The target is a CheW-like domain-containing protein from unclassified Gemmatimonadota, possibly a single domain of it.

Target sequence: MTSYLLVRSGRARYGVPLVDVIEVMEAGEVLFVPAAHPAVRGVSAVRGRLLPRVHLEGLLKGHAGPAVAPPTLVVAGAGGRSVAFEVDEVDLAAQGEVLPLPAEWNGPSAIGVAHHEGDLIPVLDLGALLTRLAPTGAGVG

Starting minibinder sequence: GAEEERRDVMEIVRDYAPRLSEREVEDFADALIEFMRHPADPGARPMTLAELRREMRELAAAGLF

This is the structural model for those sequences.
């Protein structure tokens, strides 16, 4: 059984494992800076830190993602790194069995899938998502 | 003074985000200075240049730039 935060980005819903969620907050001003990944809006200041501000669907699908007004931020982290995800809506926390991914999984980086209200929801692999911000093989530092 | 601080912040930005144009460096540095002086979090103290450099290093390591 896994607890996850149900969020919507674009037309799709995703689960963010609750153990990875640090905070849900109303988005403040972005500190704009052009970034390597098109889904990165810039930087957000959270609790005295500077975190990447990233459109969730944009990261998952490899594009910039549309503007979300007003966005909600899901601040999440894995492996000592944190990010502020822009999402269209935060629904609720849910709990359920997370099933293995299908053998030929074409969806986003996920630890598995969960049933919720008749839908199959990918429960995201935050560690894998954070590596997508950096180009493969560029991790010096 | 204030002009020296701005030059120091711009240098940090250039060190970690070398692909930015000079205008982009100036704009981001001005935003960072405002954040350093007026953090939004309750009870937070102003950020030092050393702390800013550390934050920029983490952003670069995360692949932002």
């Amino acid at each position: 059984m896994t607890s996850y935060l149900l969020v919507r980005s674009g037309r799709a819903r995703y689960g963010v494992p609750l153990v990875d969620v640090i905070e849900v907050m109303e988005a403040g001003e972005v500190l704009f800076v052009p970034a390597a990944h098109p889904a990165v809006r810039g930087v957000s200041a959270v609790r005295g830190r500077l975190l990447p501000r990233v459109h969730l669907e944009g990261l998952l699908k490899g594009h910039a993602g549309p503007a979300v007004a007003p966005p909600t931020l899901v601040v999440a982290g894995a492996g000592g790194r944190s990010v502020a995800f822009e999402v269209d809506e935060v629904d609720l926390a849910a709990q359920g069995e997370v099933l293995p991914l299908p053998a030929e999984w074409n969806g986003p980086s996920a630890i598995g899938v969960a049933h919720h209200e008749g839908d199959l929801i990918p429960v995201l692999d935050l560690g894998a998502l954070l590596t997508r911000l950096a180009p493969t093989g560029a991790g010096v530092g | 003074g204030a002009e020296e601080e701005r030059r120091d912040v711009m240098e940090i930005v250039r060190d970690y985000a070398p692909r930015l144009s000079e205008r982009e460096v100036e704009d981001f540095a001005d935003a960072l200075i405002e954040f350093m002086r007026h953090p939004a979090d309750p009870g937070a103290r102003p950020m030092t240049l050393a702390e800013l450099r550390r934050e920029m290093r983490e952003l670069a390591a995360a692949g932002l730039f």

All structures and outcomes here come from computed predictions, and none from measurements of binding.

## Mutant 1: L59Q

Does L59Q hurt the binder's binding? Yes, predicted binding falls sharply. In the starting design, which is the current lead, L59 sits in helix 3 against the target's V43, L50, L51 and P52. With glutamine there, the binder cannot be placed reliably on the target. The likely reason is that this hydrophobic patch offers a polar amide little in exchange for the water it must shed.

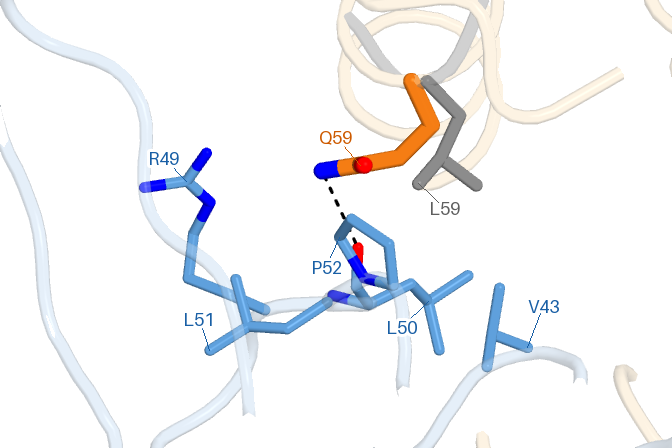
L59Q near the target's V43, L50, L51 and P52, with the old side chain gray, the new one orange and target residues blue. Only one of the repeated predictions is pictured each time, with dashes for its possible hydrogen bonds; the text goes by what most predictions agree on, which may be fewer bonds.

## Mutant 2: G63W

Does G63W leave the binder binding better or worse than the current lead? Worse, by prediction. G63, in the binder's closing loop, only grazes the target's A36, L133 and A134, whereas tryptophan lies against R81, L133, A134 and P135. The added contact does not explain the decline. Perhaps the loop needs a backbone shape that glycine adopts more easily.

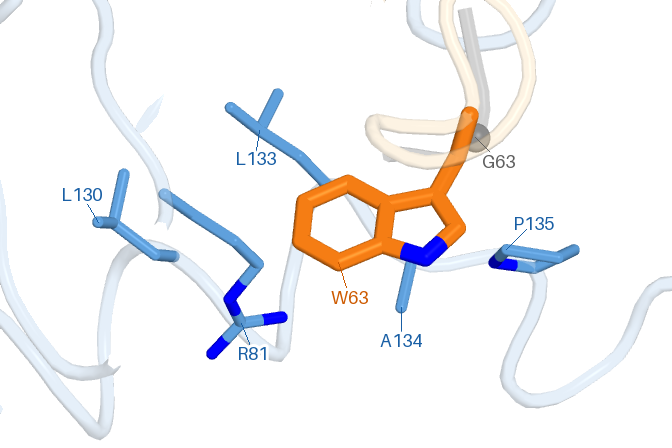
G63W beside the target's R81, L133, A134 and P135.

## Mutant 3: E24V/L32W/G63Y

If we introduce E24V/L32W/G63Y, does binding go down? Yes, it is predicted to drop steeply. In the binder's helix 2, E24 rests on the target's P34 and L32 brushes the target's L31 and L50, while loop residue G63 makes only glancing contact. The mutant has no dependable docked structure. Two new aromatic rings may crowd the interface, but no single substitution can be blamed.

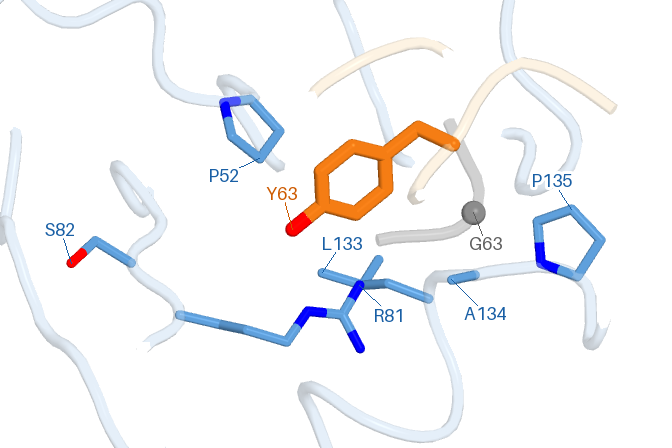
G63Y with the target's R81, L133, A134 and P135.

## Mutant 4: D41Q/E55I/A62S

Does D41Q/E55I/A62S weaken binding? Yes, the predicted loss is large. The binder's loop residue D41 hydrogen-bonds to the backbone of the target's R47 and G48. In helix 3, E55 forms a salt bridge with the target's R49 and a hydrogen bond to the backbone of L50, while A62 hardly reaches the target. Isoleucine can make neither of E55's polar contacts, which may contribute, though the mutant's placement is too uncertain to tell.

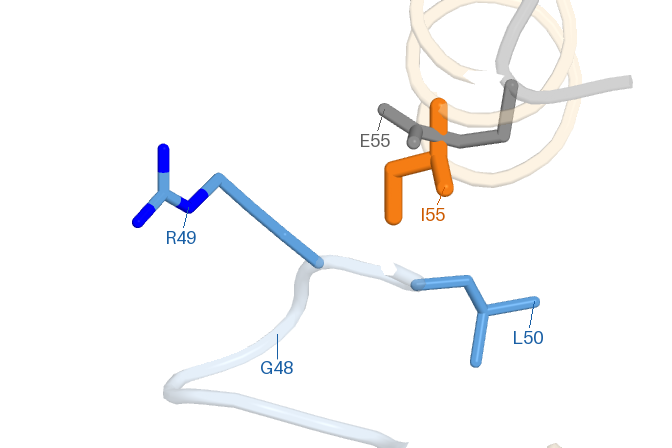
E55I next to the target's G48, R49 and L50.

## Mutant 5: L64Q

Is binding better or worse with L64Q? Neither; the prediction is about equal. L64, in the binder's closing loop, contacts the target's V40 and P52 and shares a backbone hydrogen bond with A36. Glutamine keeps P52 but trades the others for contact with V43 and a hydrogen bond to the G42 backbone. The binder's F35 and A62 also pick up the target's G48 and P52, respectively. Gains and losses seem to cancel, and the current lead keeps leucine.

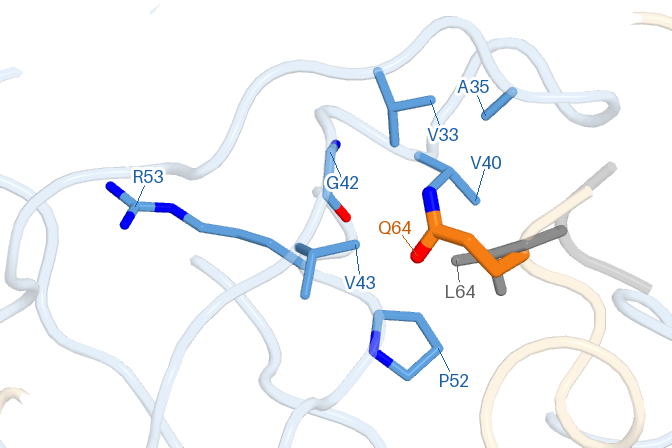
L64Q among the target's V40, G42, V43 and P52.

## Mutant 6: F28E/L32A/E55A

With F28E/L32A/E55A in place, does binding go down? Yes, computed binding falls a long way, and no convincing complex emerges. The binder's F28, in helix 2, normally covers the target's V33 and V43. This mutant puts a charge in that hydrophobic spot, trims nearby L32 and removes the carboxylate that E55 offers to the target's R49 and L50. Any or all could be responsible.

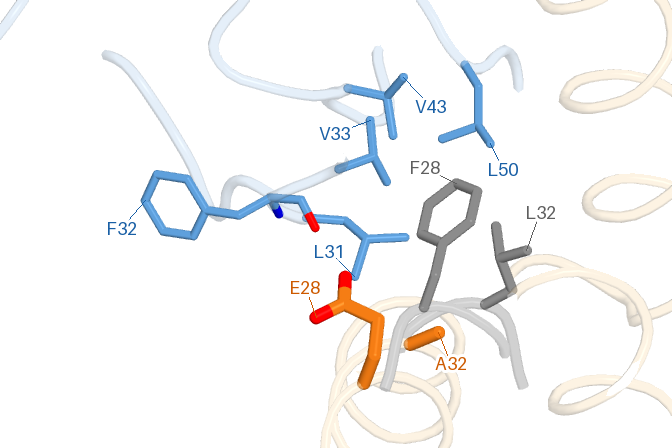
F28E/L32A facing the target's L31, V33, V43 and L50.

## Mutant 7: A62M

Does A62M hurt binding? No, it is predicted to help. A62, late in the binder's helix 3, only skims the target's L133 and A134. Methionine reaches P52 and R81 and settles against both. Its long, flexible side chain probably fills space that alanine leaves empty, without adding a charge. This mutant becomes the current lead, and M62 is carried forward.

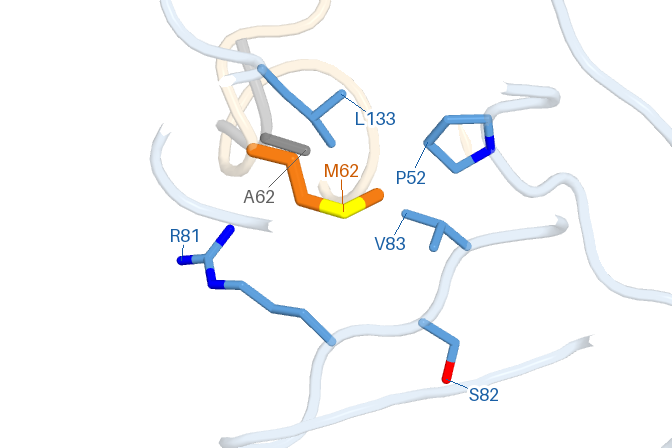
A62M beside the target's P52, R81 and L133.

## Mutant 8: F28Y

Does F28Y bind better or worse than the current lead? Worse, in the prediction. The binder's F28 touches the target's V33 and V43, but tyrosine keeps only V33. The binder's L20 also loses V33, although M62 gains the target's L133. The extra hydroxyl seems to fit poorly among these nonpolar side chains, shifting the ring and its surroundings.

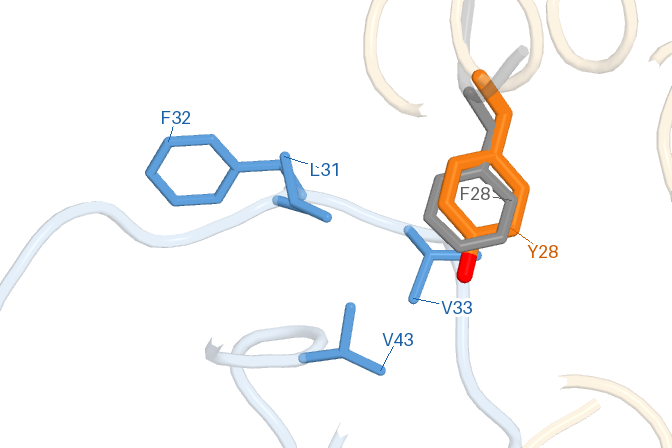
F28Y near the target's V33 and V43.

## Mutant 9: L20V

If we introduce L20V, does binding go down? Yes, predicted binding drops. From the loop before helix 2, the binder's L20 spans the target's V33 and P34, while the shorter valine reaches only P34. The binder's E24 loses P34, and F28 exchanges the target's V43 for P34. Leucine's length may help keep this whole hydrophobic cluster seated.

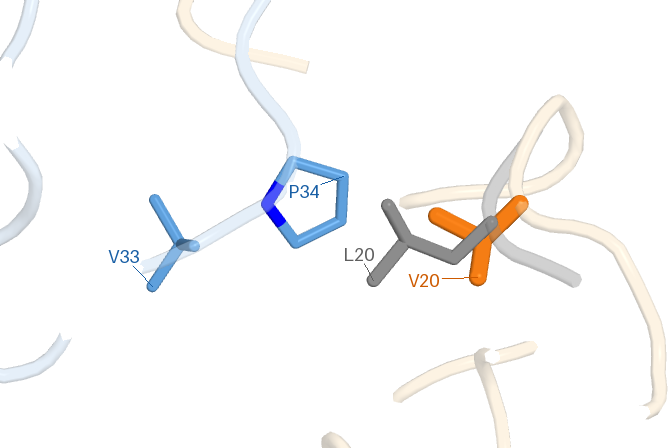
L20V against the target's V33 and P34.

## Mutant 10: F28W/D41E/L64M

Does F28W/D41E/L64M harm binding? Yes, the model shows a large loss. The binder's E41 hydrogen-bonds to the backbone of the target's R47, which D41 only grazes in the current lead, and M64 adds the target's G42 and V43 to leucine's contacts. However, W28 loses the target's V43 and the binder's L20 loses V33. That echoes F28Y and casts suspicion on the larger ring, without isolating it.

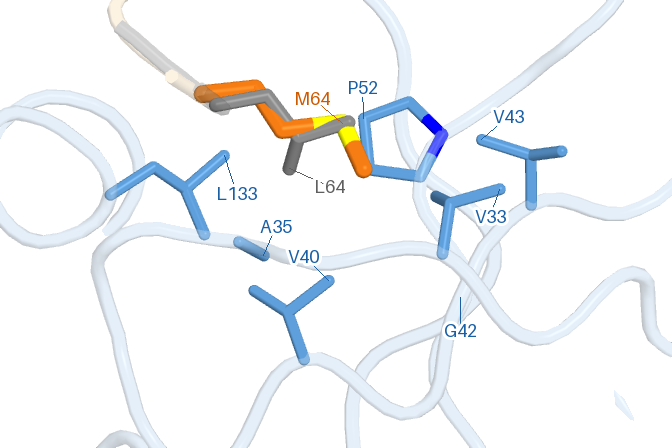
L64M among the target's A35, V40, G42, V43 and P52.

## Mutant 11: L20F/E55R/F65S

Does L20F/E55R/F65S leave binding better or worse? Far worse, by prediction, with no trustworthy binding position. The binder's L20 and terminal F65 both lean on the target's V33; here the first grows bulkier and the second becomes small and polar. Meanwhile, E55R puts a positive charge where the binder meets the target's R49. Repulsion and disturbed packing are both plausible causes.

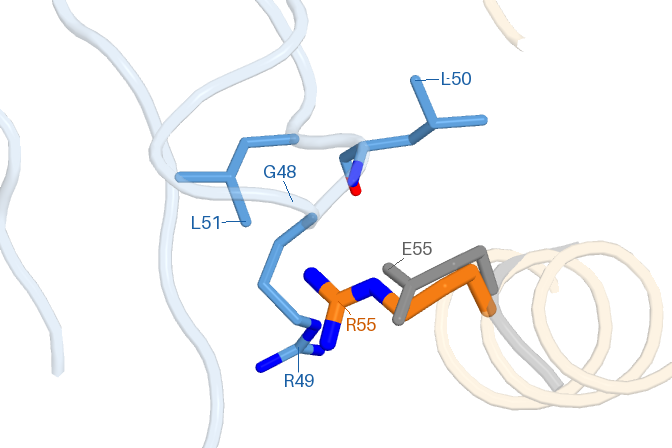
E55R, overlaid on the current lead's pose, with the target's R49 and L50.

## Mutant 12: F28L/E55D/M62R

Does binding go down if we introduce F28L/E55D/M62R? Yes, the expected drop is severe. The binder loses the ring that covers the target's V33 and V43, shortens the acid that pairs with R49, and brings an arginine toward R81, where methionine sat. Each could be costly, but without a reliable model of the complex their effects cannot be separated.

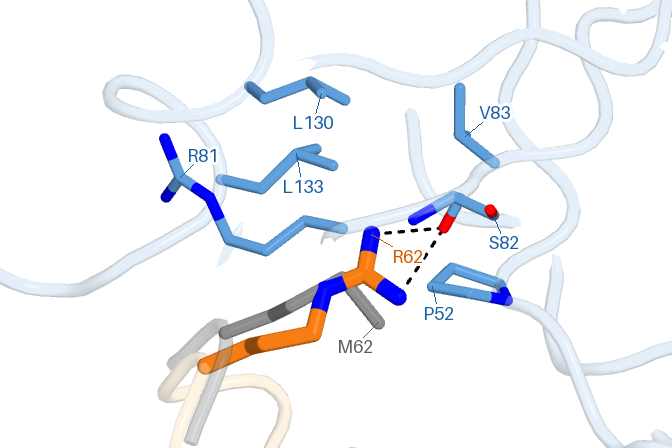
M62R near the target's P52 and R81.

## Mutant 13: L20V/A31V/E55D

Does L20V/A31V/E55D hurt binding? Yes, and the predicted damage is large. The binder's V20 retains the target's V33 and P34 this time, and V31, in helix 2, presses on the target's L31 more than alanine does. D55, however, loses both the salt bridge to the target's R49 and the hydrogen bond to L50, and the binder's R54 now lies near the like-charged R49. Aspartate looks too short, although L20V, already unfavorable alone, may share the blame.

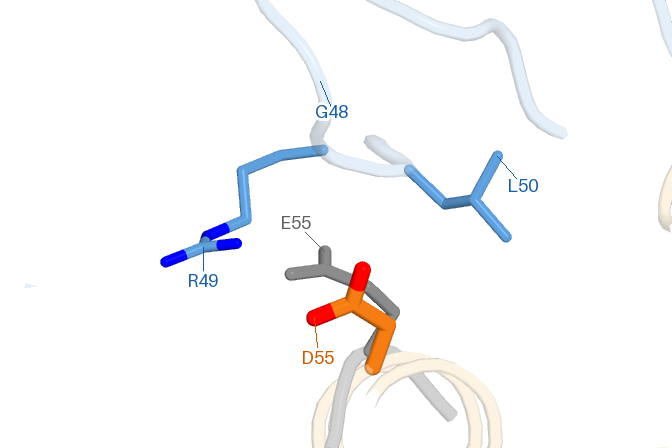
E55D facing the target's G48, R49 and L50.

## Mutant 14: E55Q

Is E55Q better or worse for binding than the current lead? Neither; modelled binding looks about the same. Glutamine gives up the salt bridge but still lies along the target's R49, keeps a hydrogen bond to the L50 backbone and adds one to G48. The binder's D41 also gains contact with the target's R47 and a bond to the G48 backbone. Reach and hydrogen bonding may therefore matter more than charge at position 55. The current lead retains E55.

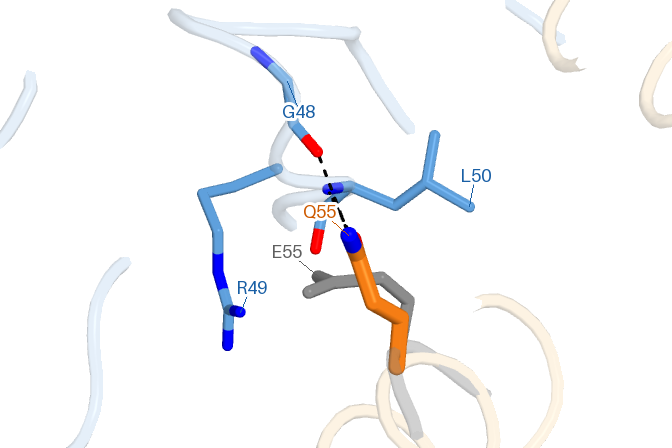
E55Q alongside the target's G48, R49 and L50.

## Mutant 15: F28L/L32F/E58P

If we introduce F28L/L32F/E58P, does binding go down? Yes, it falls heavily in the prediction. The binder's L28 touches the target's V33 and P34 but misses V43, and L20 loses V33. The binder's F32 meets the target's L31 just as leucine does, and position 58 remains only marginally in touch with R49. Proline may nevertheless distort helix 3, which carries E55 and L59, so the lost packing need not be the whole story.

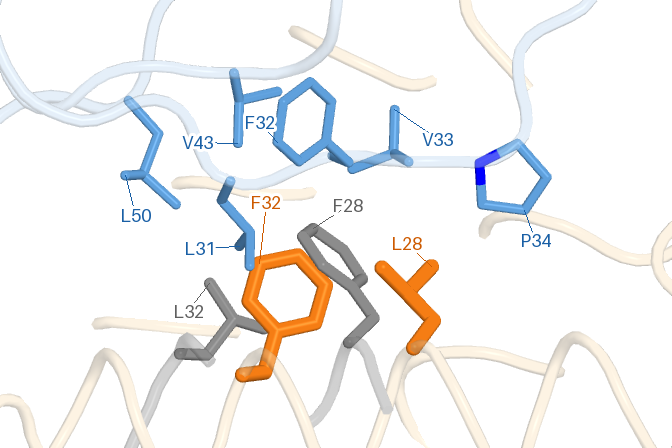
F28L/L32F near the target's L31, V33, P34 and V43.

## Mutant 16: L59H

Does L59H hurt binding? Yes, computed binding is much weaker. The binder's leucine nestles among the target's V43, L50, L51 and P52, whereas the histidine mutant finds no credible docking position. A flat, polar ring presumably suits this hydrophobic patch no better than glutamine does. Two single substitutions now point to the same need for a nonpolar side chain.

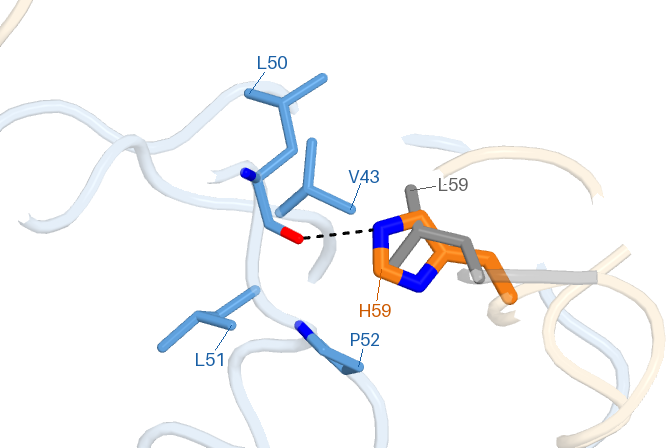
L59H among the target's V43, L50, L51 and P52.

## Mutant 17: F28L/L59P/M62E

Does F28L/L59P/M62E leave binding better or worse? Much worse, as predicted here, and the binder's placement is uncertain. All three positions normally supply nonpolar contact: F28 to the target's V33 and V43, L59 to the patch around L50, and M62 to P52 and R81. Proline probably also disrupts helix 3. Whether glutamate could pair usefully with the target's R81 cannot be judged from this combination.

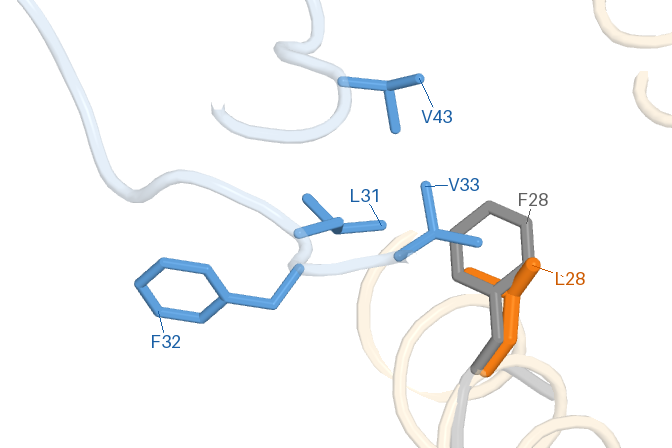
F28L, superimposed on the current lead's pose, with the target's V33 and V43.

## Mutant 18: D15E/A31Q/F35A

With D15E/A31Q/F35A, does binding go down? No, it is predicted to go up. In helix 2, the binder's A31 only brushes the target's L31, but Q31 lies against the target's L31 and F32 and hydrogen-bonds to the F32 backbone. The binder's F35 touches the target's L31, A45 and L50; alanine keeps only L31, while the binder's M47 gains contact with L50. Position 15, in helix 1, has no consistent target contact with either acid.

The new hydrogen bond may add grip while M47 makes up for the missing ring, but none of the substitutions is tested alone. All three are carried forward.

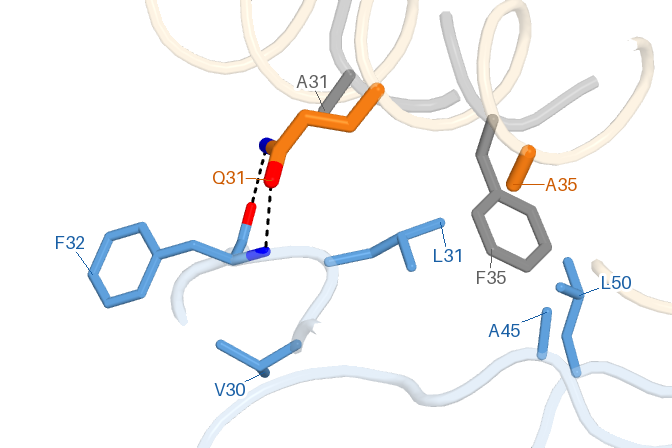
A31Q/F35A beside the target's L31, F32, A45 and L50.

## What the target favors

The best design overall is mutant 18, which carries D15E/A31Q/F35A/A62M. Its complex is modelled with confidence, and its predicted binding is far better than the starting design's.

Final sequence: GAEEERRDVMEIVREYAPRLSEREVEDFADQLIEAMRHPADPGARPMTLAELRREMRELAAMGLF

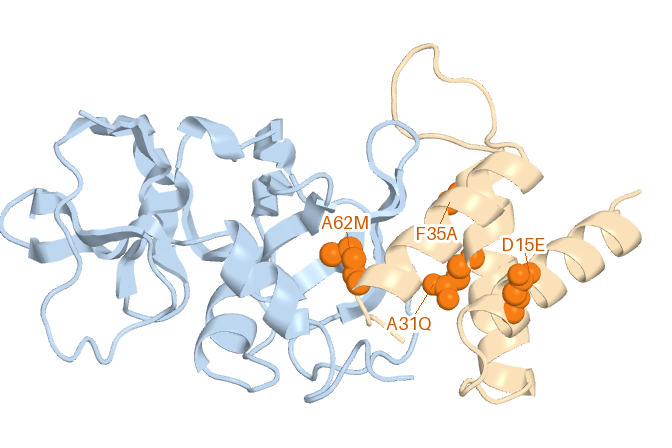
The whole final complex, with the target pale blue, the binder pale orange and side chains that differ from the start as orange spheres.

The predictions favor a hydrophobic center with closely fitted side chains. The binder's position 59 suits leucine, facing the target's V43, L50, L51 and P52. Position 28 suits phenylalanine, bridging V33 and V43, and position 20 suits leucine, spanning V33 and P34. At position 62, methionine improves on alanine and reaches the target's P52 and R81.

Around that center, the predictions favor polar side chains long enough to reach the target's backbone. Glutamate or glutamine serves at the binder's position 55, bonding to the target's L50. Glutamine at position 31 bonds to the target's F32, though its benefit is seen only alongside D15E and F35A. Position 64 accepts leucine or glutamine, and position 35 needs no aromatic ring in the final design.

The clearest things to avoid in the binder are polar residues at 59, tyrosine at 28, valine at 20 and tryptophan in place of G63. Other replacements at 28, shorter, nonpolar or positive residues at 55, and prolines in helix 3 also look unfavorable, but that evidence comes only from combined substitutions.